How does an antibody grip a surface where charged side chains sit beside nonpolar prolines and leucines? Burying nonpolar groups is usually favourable, but a polar group stripped of water needs a new partner. This site on a DUF3240 domain-containing protein from Pseudomonadota, formed mostly of helices and loops, presents both kinds of surface.

Target: MTKRLDACLTLILPKGLEARILDKLLQHPEWVGPFNTHRVEGHGDPGGIESPREQVRGRAERVRIEILMDASHVAELLQELRSELPSPDVAWWLSPVLDSGALA

Starting antibody Fv: VH: QVQLVQSGAEVKKPGASVKVSCKAFGYTFTSYIIHWVRQAPGQGLEWVGWISPKYDKTNYAQKFQGRVTMTRDTSISTAYMELSRLRSDDTAVYYCARNDRDTVVADIWGQGTMVTVSS VL: DIQMTQSPSSVSASVGDRVTIACRASESITDALNWYQQRPGKAPQLLIYAADDLHSGVPSRFSGSGSGTDFTLTINSLQPEDFATYYCQQNLHLPETFGGGTKLEIK

In silico complex, binder last:
């Protein structure tokens, strides 16, 4: 069955987890389509800023990963991440994707 | 001072269990993952597993699955590792170590607890 | 499991020398390679994470390099406190695994 790319899963995470999450995504080509990463500064969640250095700056240094994927497997991917990642600091949200494709 | 202080040395017989404690000081205990790592005399380091004190979630190396249990008591900022059905090759120094939240690498280590298993 | 192979297993050197230690992973670990120093009777101490990033408070004479499967730790101008055992460690895949260690001894 061809995978459907009908969701965007967005993750916000500590920089030290980037490699592990990217590797996990590559293990699931049947669920996951294209994904990209961005360096971001976390705001609006003071509980996620506990490093003394980050607390002085009043913001958190994070990585955002946007994952185009099959909505029916999001719960499975999140469960694997929850069980395997040694960090309490991964936030996520899910958005529907109306349509997607390569332009050419 | 951020530190991890472990319980004292233990001598056990084969078949027994041991429970090592790791008390956290100087930081918010529930915000950081605790790893357990052991080192047999004259040998290298071996990862045993980790616990998330916030969610009481664990992950164990397959080699220890079924024999190890990691727990915590958040009221006293203490993590525990219990290893059952001990055998002589479980003789080692057992370390707890805290993950840094940014790098997600163990940066603060306890002093180690020697566990000796002998008849 | 990802196997980590360190070489040499031991090295003798003098204060002021430059030493390199190699670490090889059995499959690509990208840059998820950390270096620890362990002095006799003490717990390991983090030196370098993500292959080449120096941990806070670690002297600049320590440096790391590499990606994929081949990594090195370099110690410039050895000091007396640098005589210890050094371990590489990968944290890309569970179980996290360590190299066998490299013992650095005073000549």
């Amino acid at each position: 069955m061809t995978k459907r790319l009908d969701a965007c899963l967005t993750l916000i995470l500590p920089k030290g987890l980037e490699a592990r999450i990217l590797d996990k995504l590559l293990q699931h080509p049947e669920w996951v389509g294209p994904f990209n990463t961005h360096r971001v500064e976390g705001h609006g969640d003071p509980g996620g800023i506990e490093s003394p250095r980050e607390q002085v700056r009043g913001r958190a240094e994070r990585v955002r990963i946007e994952i185009l994927m099959d909505a029916s497997h999001v719960a499975e991917l999140l469960q694997e991440l929850r069980s395997e990642l040694p960090s309490p600091d991964v936030a996520w949200w899910l958005s529907p994707v109306l349509d997607s494709g390569a332009l050419a | 001072q951020v530190q991890l202080v472990q319980s004292g040395a233990e001598v056990k017989k084969p078949g027994a269990s041991v429970k090592v404690s790791c008390k956290a000081f100087g930081y918010t205990f529930t915000s950081y993952i605790i790893h357990w790592v052991r080192q047999a005399p004259g040998q290298g380091l071996e990862w045993v597993g980790w616990i998330s004190p916030k969610y009481d979630k664990t992950n164990y190396a397959q080699k220890f699955q079924g024999r190890v249990t990691m727990t915590r008591d958040t009221s006293i900022s203490t993590a525990y590792m219990e290893l059952s059905r001990l055998r002589s090759d479980d003789t080692a120094v057992y370390y707890c170590a805290r993950n840094d939240r940014d790098t997600v690498v163990a940066d603060i280590w306890g002093q180690g607890t020697m566990v000796t298993v002998s008849s | 499991d990802i196997q980590m192979t360190q070489s040499p297993s031991s090295v003798s050197a003098s204060v002021g020398d430059r030493v390199t230690i190699a670490c090889r992973a059995s499959e690509s670990i990208t840059d998820a390679l950390n270096w620890y120093q362990q002095r006799p009777g003490k717990a390991p101490q983090l030196l370098i994470y993500a292959a080449d990033d120096l941990h806070s408070g670690v002297p600049s004479r320590f440096s790391g390099s590499g990606s994929g499967t081949d990594f090195t730790l370099t110690i410039n101008s050895l000091q007396p406190e640098d005589f210890a055992t050094y371990y590489c460690q990968q944290n890309l895949h569970l179980p996290e695994t360590f190299g066998g260690g490299t013992k650095l001894e005073i000549k």

All structures and binding outcomes here come from computation rather than measurement. HC and LC mark the binder's heavy and light chains, unprefixed residues belong to the target, and numbering is sequential along each chain. Each mutant is compared with its parent, the best design so far.

## Mutant 1: HC 59

How would you characterise binding after HC Asn59→Leu, in CDR-H2?

Result: Predicted binding is about unchanged, and the parent stays. HC Asn59 hydrogen-bonds to the backbone of Ser83, which leucine only grazes. A salt bridge appears between LC Asp53 and Lys15 and may offset the loss.

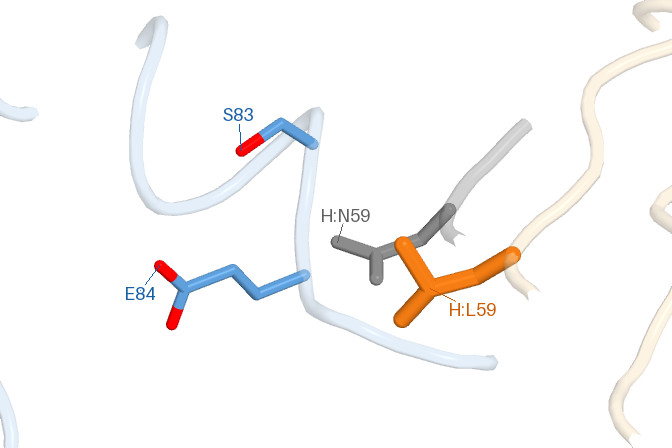
HC Asn59→Leu beside Ser83 and Glu84, with the old side chain gray, the new one orange and target residues blue. These views use one predicted model apiece and draw its polar contacts as dashes; some don't hold up in repeat predictions, and the text doesn't count them.

## Mutant 2: HC 52

Does HC Ser52→Asp, in CDR-H2, damage the interface?

Result: No, it is predicted to benefit binding, and this mutant becomes the parent. Serine has no steady target contact, whereas aspartate brushes Ser87 and Pro88. HC Tyr32 also comes to rest against Glu50, so the benefit may be partly indirect.

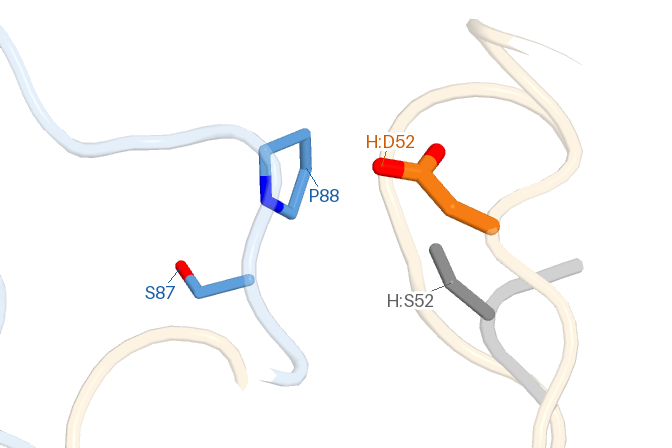
HC Ser52→Asp near Ser87 and Pro88.

## Mutant 3: LC 94

What consequence does LC Leu94→Ile, in CDR-L3, have for binding?

Result: Essentially none is predicted, so the parent stays. Leucine packs against Glu84, while isoleucine, which branches closer to the backbone, makes only glancing contact. Snug packing here appears dispensable.

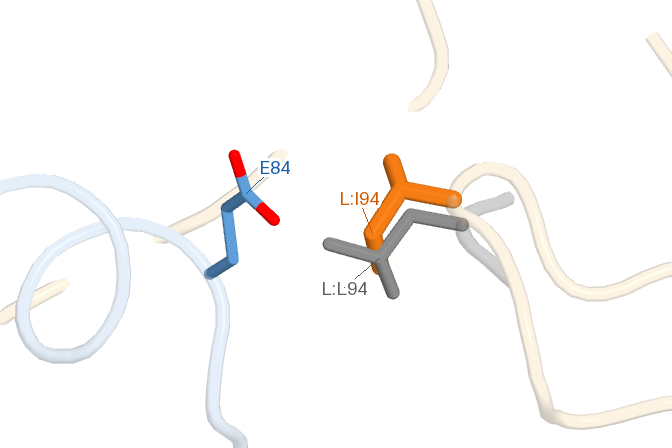
LC Leu94→Ile beside Glu84.

## Mutant 4: HC 102

Should HC Asp102→Gly, in CDR-H3, bind worse than the parent?

Result: Yes, it is predicted to bind worse and is dropped. The backbone hydrogen bond with Gly16 survives, but the salt bridge to Arg62 goes, along with a close approach to the like-charged Glu54. Glycine supplies no replacement contacts and may also loosen the loop.

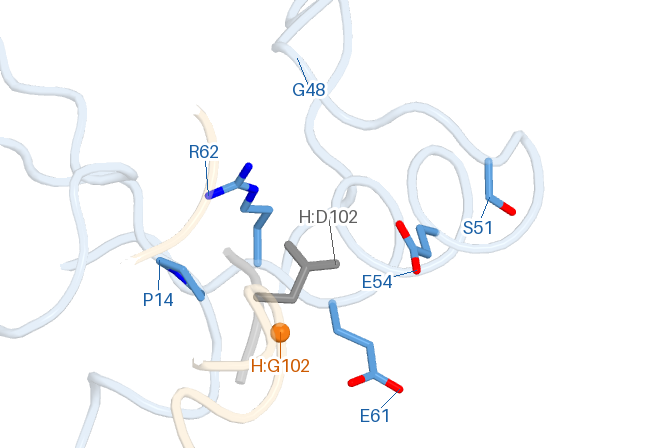
HC Asp102→Gly with target residues including Glu54, Glu61 and Arg62.

## Mutant 5: LC 30 and 91

How does binding fare with LC Thr30→Glu in CDR-L1 plus LC Asn91→Trp in CDR-L3?

Result: Predicted binding is severely impaired, and both edits are dropped. In the parent, LC Thr30 skims Ala19 and the backbone of LC Asn91 hydrogen-bonds to Arg20. The mutant cannot be placed reliably on the target. Tryptophan might crowd Arg20, but the added charge could also be responsible.

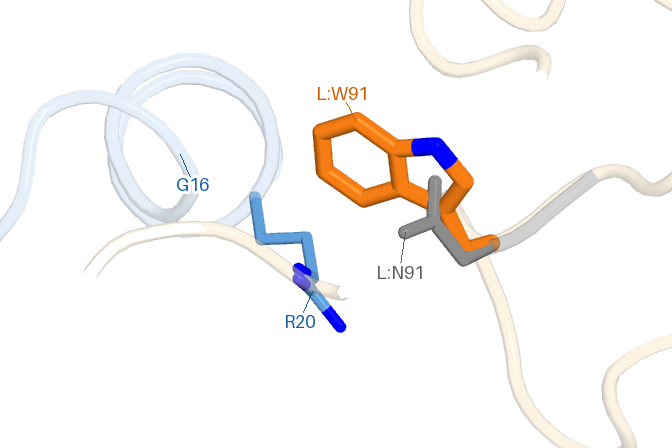
LC Asn91→Trp, overlaid on the parent's pose, with Gly16 and Arg20.

## Mutant 6: LC 91

Does LC Asn91→Ser harm the interface?

Result: No, binding is expected to hold, and the parent stays. Serine keeps the hydrogen bond to Arg20. That bond uses the binder's backbone, which probably explains why another small side chain serves.

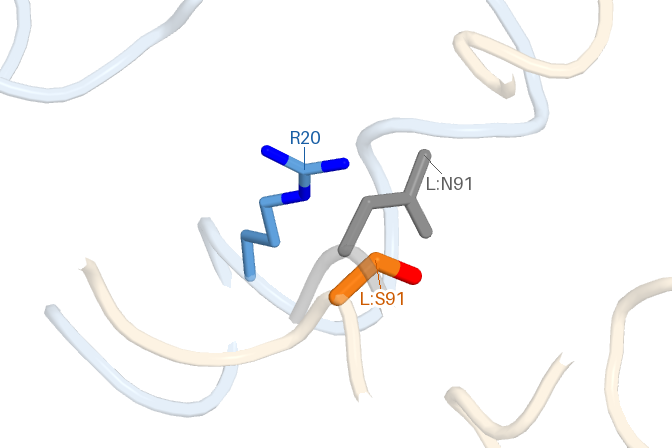
LC Asn91→Ser beside Arg20.

## Mutant 7: HC 99 and 102

What do HC Asn99→Leu and HC Asp102→Tyr, both in CDR-H3, together do to binding?

Result: Predicted binding becomes far weaker, and neither edit is kept. In the parent, HC Asn99 hydrogen-bonds to the backbone of Pro86, and HC Asp102 pairs with Arg62. Leucine cannot make that hydrogen bond, nor tyrosine that salt bridge. The mutant's pose is too uncertain to read, and this pair alone cannot show which edit matters.

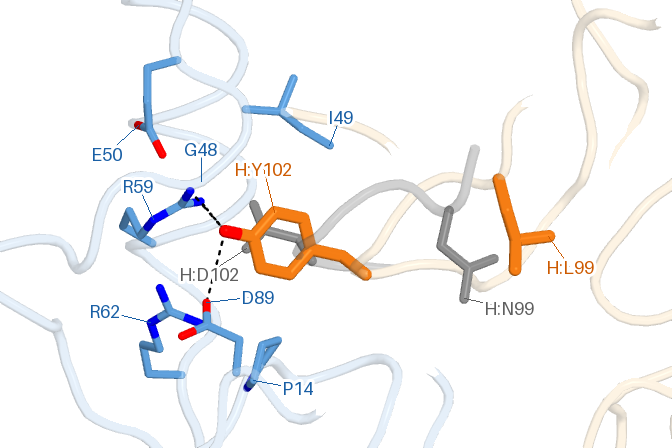
HC Asn99→Leu and HC Asp102→Tyr with target residues including Glu50, Arg62 and Asp89.

## Mutant 8: HC 59 and LC 56

Should a mutant with HC Asn59→Glu and, in CDR-L2, LC Ser56→Tyr bind worse than the parent?

Result: Yes, it is predicted to bind far worse and is dropped. The parent's HC Asn59 bonds to the Ser83 backbone, while LC Ser56 has no lasting contact. No dependable pose emerges for the mutant. Since leucine is tolerated at HC 59, repulsion from nearby Glu84 seems likelier than the lost bond as a cause, but neither edit is tested alone.

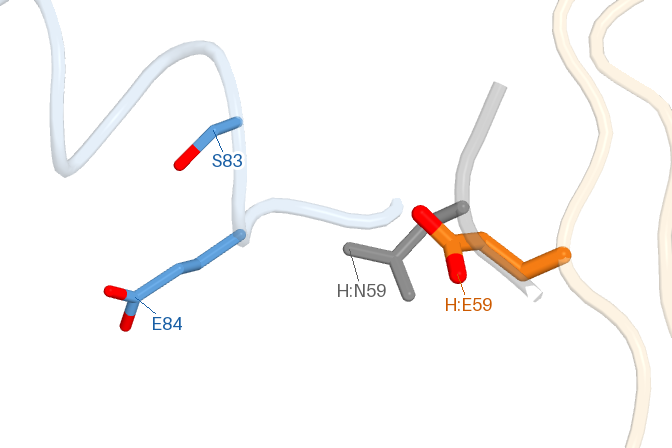
HC Asn59→Glu near Ser83 and Glu84.

## Mutant 9: HC 102

How would you describe binding with HC Asp102→Tyr alone?

Result: Predicted binding is about unchanged, and the parent stays. Tyrosine keeps the backbone bond with Gly16 and trades the Arg62 salt bridge and the like-charge approach to Glu54 for packing against the target's Arg57 and Glu61. Elsewhere, HC Arg101 gains packing on Asp89 and LC Asp53 pairs with Lys15, while HC Ile33 loses its packing on Ser87 and HC Lys57 on Arg82.

Unlike glycine, tyrosine seems to replace what it removes. This points to HC Asn99→Leu, alone or in combination, as the trouble in mutant 7.

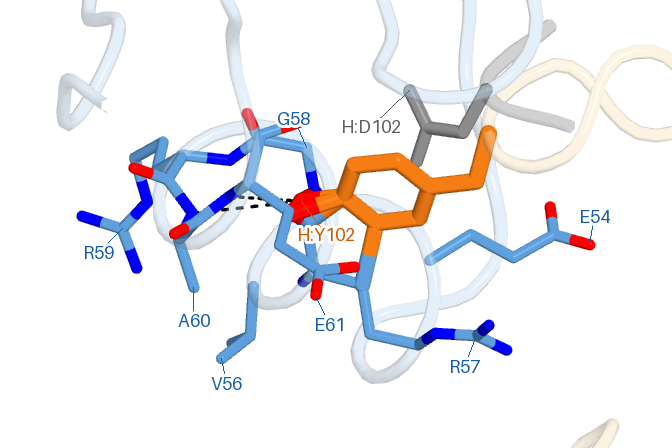
HC Asp102→Tyr with target residues including Glu54, Arg57 and Glu61.

## Mutant 10: HC 32

Is HC Tyr32→Gln, in CDR-H1, damaging to the interface?

Result: Yes, predicted binding suffers, and the edit is dropped. Tyrosine both hydrogen-bonds to Glu50 and packs against it. Glutamine bonds to Asp89 instead, which apparently does not make up for the ring's contacts.

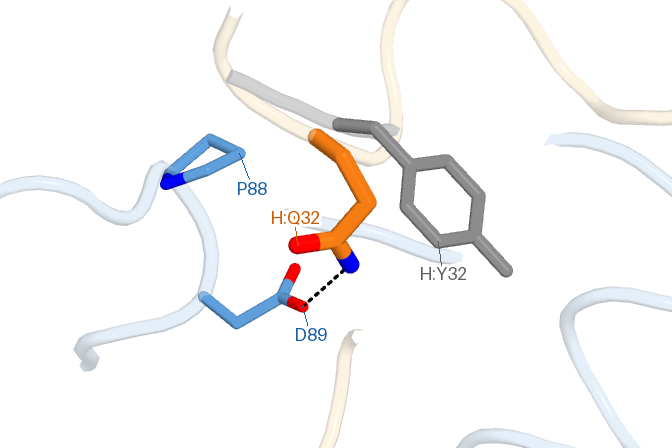
HC Tyr32→Gln near Pro88 and Asp89, with the parent overlaid on the mutant's pose.

## Mutant 11: HC 52 and 100

What follows for binding from HC Asp52→Trp plus, in CDR-H3, HC Asp100→Lys?

Result: Modelled binding becomes far weaker, and the parent stays. HC Asp52 lightly touches Ser87 and Pro88, HC Asp100 has no consistent target contact, and the mutant yields no trustworthy pose. Tryptophan may be too bulky, or the charge reversal may disturb CDR-H3; the two cannot be separated.

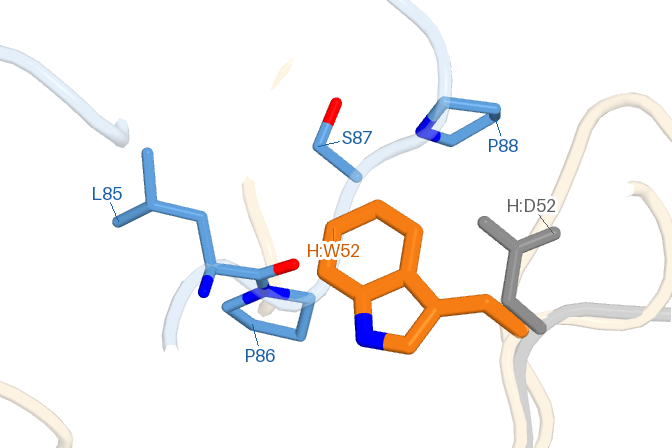
HC Asp52→Trp, overlaid on the parent's pose, with Leu85 through Pro88.

## Mutant 12: LC 53

Would LC Asp53→Ala, in CDR-L2, bind worse than the parent?

Result: No, it is predicted to bind about the same, and the parent stays. Neither side chain steadily contacts the target, which plausibly explains the tolerance. LC Asn91 gains packing against Arg20 without evident benefit.

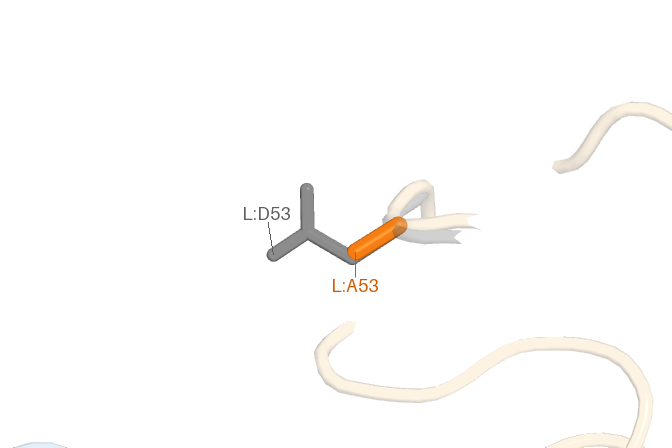
LC Asp53→Ala, with the parent overlaid on the mutant's pose and no target residue close enough to draw.

## Mutant 13: HC 101

What is the binding outcome of HC Arg101→Lys, in CDR-H3?

Result: Predicted binding is impaired, and the edit is dropped. Lysine keeps the salt bridge with Asp89 and avoids arginine's approach to the like-charged Arg62, but loses the hydrogen bond to the Gly47 backbone. Charge alone seems insufficient: arginine's broad guanidinium group can more readily serve several partners.

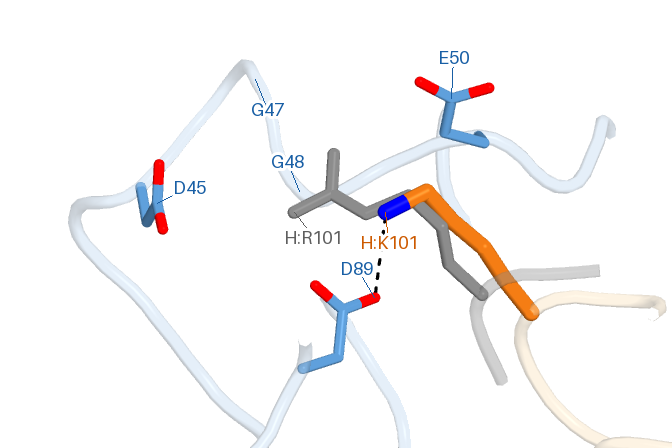
HC Arg101→Lys with target residues including Gly47, Glu50 and Asp89.

## Mutant 14: HC 33

Does HC Ile33→Val, in CDR-H1, hurt the interface?

Result: No, predicted binding improves, and this mutant becomes the parent. Isoleucine lies against Pro86, Ser87 and Pro88. The shorter valine keeps only Pro86, while HC Lys54 now packs against Pro88. Trimming the side chain may let neighbouring loops settle more comfortably.

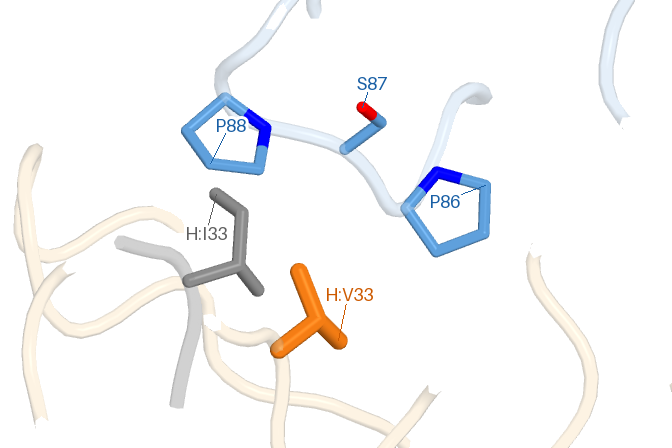
HC Ile33→Val beside Pro86, Ser87 and Pro88.

## Mutant 15: HC 57 and LC 96

What effect do HC Lys57→Arg in CDR-H2 and LC Glu96→Asp in CDR-L3 have on binding?

Result: Predicted binding becomes stronger, and both edits are kept. Lysine packs against Arg82 and hydrogen-bonds to its backbone; arginine bonds to the backbones of Arg82, Leu85 and Ser87. Shortening LC Glu96 removes a faint contact with Arg20. The new hydrogen bonds are a plausible contributor, but neither edit can be credited alone.

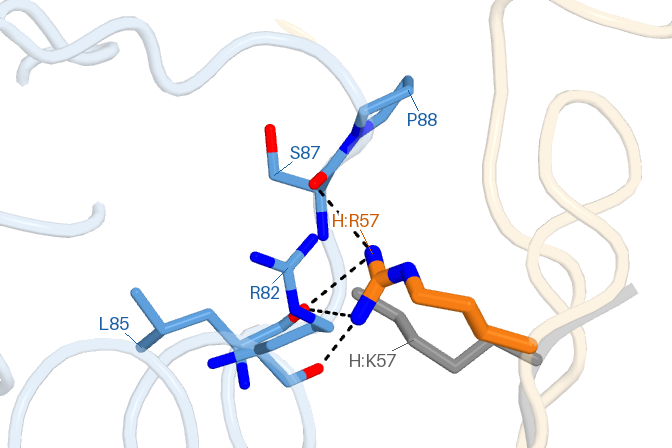
HC Lys57→Arg with Arg82, Leu85, Ser87 and Pro88.

## What this target wants

The best design carries HC Ile33→Val, HC Ser52→Asp, HC Lys57→Arg and LC Glu96→Asp. It is predicted to bind far better than the start, with a confidently modelled interface.

Final design: VH: QVQLVQSGAEVKKPGASVKVSCKAFGYTFTSYVIHWVRQAPGQGLEWVGWIDPKYDRTNYAQKFQGRVTMTRDTSISTAYMELSRLRSDDTAVYYCARNDRDTVVADIWGQGTMVTVSS VL: DIQMTQSPSSVSASVGDRVTIACRASESITDALNWYQQRPGKAPQLLIYAADDLHSGVPSRFSGSGSGTDFTLTINSLQPEDFATYYCQQNLHLPDTFGGGTKLEIK

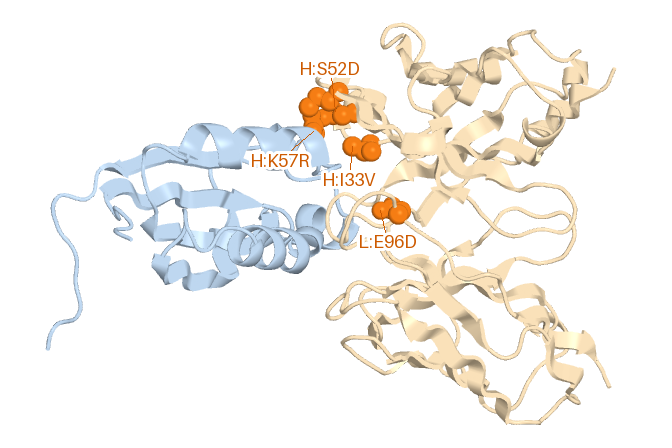
The final complex, with the target pale blue, the binder pale orange and side chains that differ from the start as orange spheres.

Around the target's Pro86 and Pro88, the predictions favour compact side chains, HC Val33 and HC Asp52, alongside the aromatic HC Trp50 and HC Tyr55. HC Arg57 and HC Asn99 supply hydrogen bonds to the nearby backbone, though neither is tested alone. Near the acidic Glu50 and Asp89, the predictions favour tyrosine over glutamine at HC 32 and arginine over lysine at HC 101.

Along the helix bearing Arg20, the nonpolar HC Val104 and LC Leu92 provide packing and LC His93 provides hydrogen bonds; none of these is varied. HC 102 accepts aspartate or tyrosine, LC 91 asparagine or serine, and LC 94 leucine or isoleucine.

The predictions disfavour glycine at HC 102. They also suggest caution with tryptophan at HC 52 or LC 91, glutamate at HC 59 and leucine at HC 99, although each of these warnings rests on a paired edit.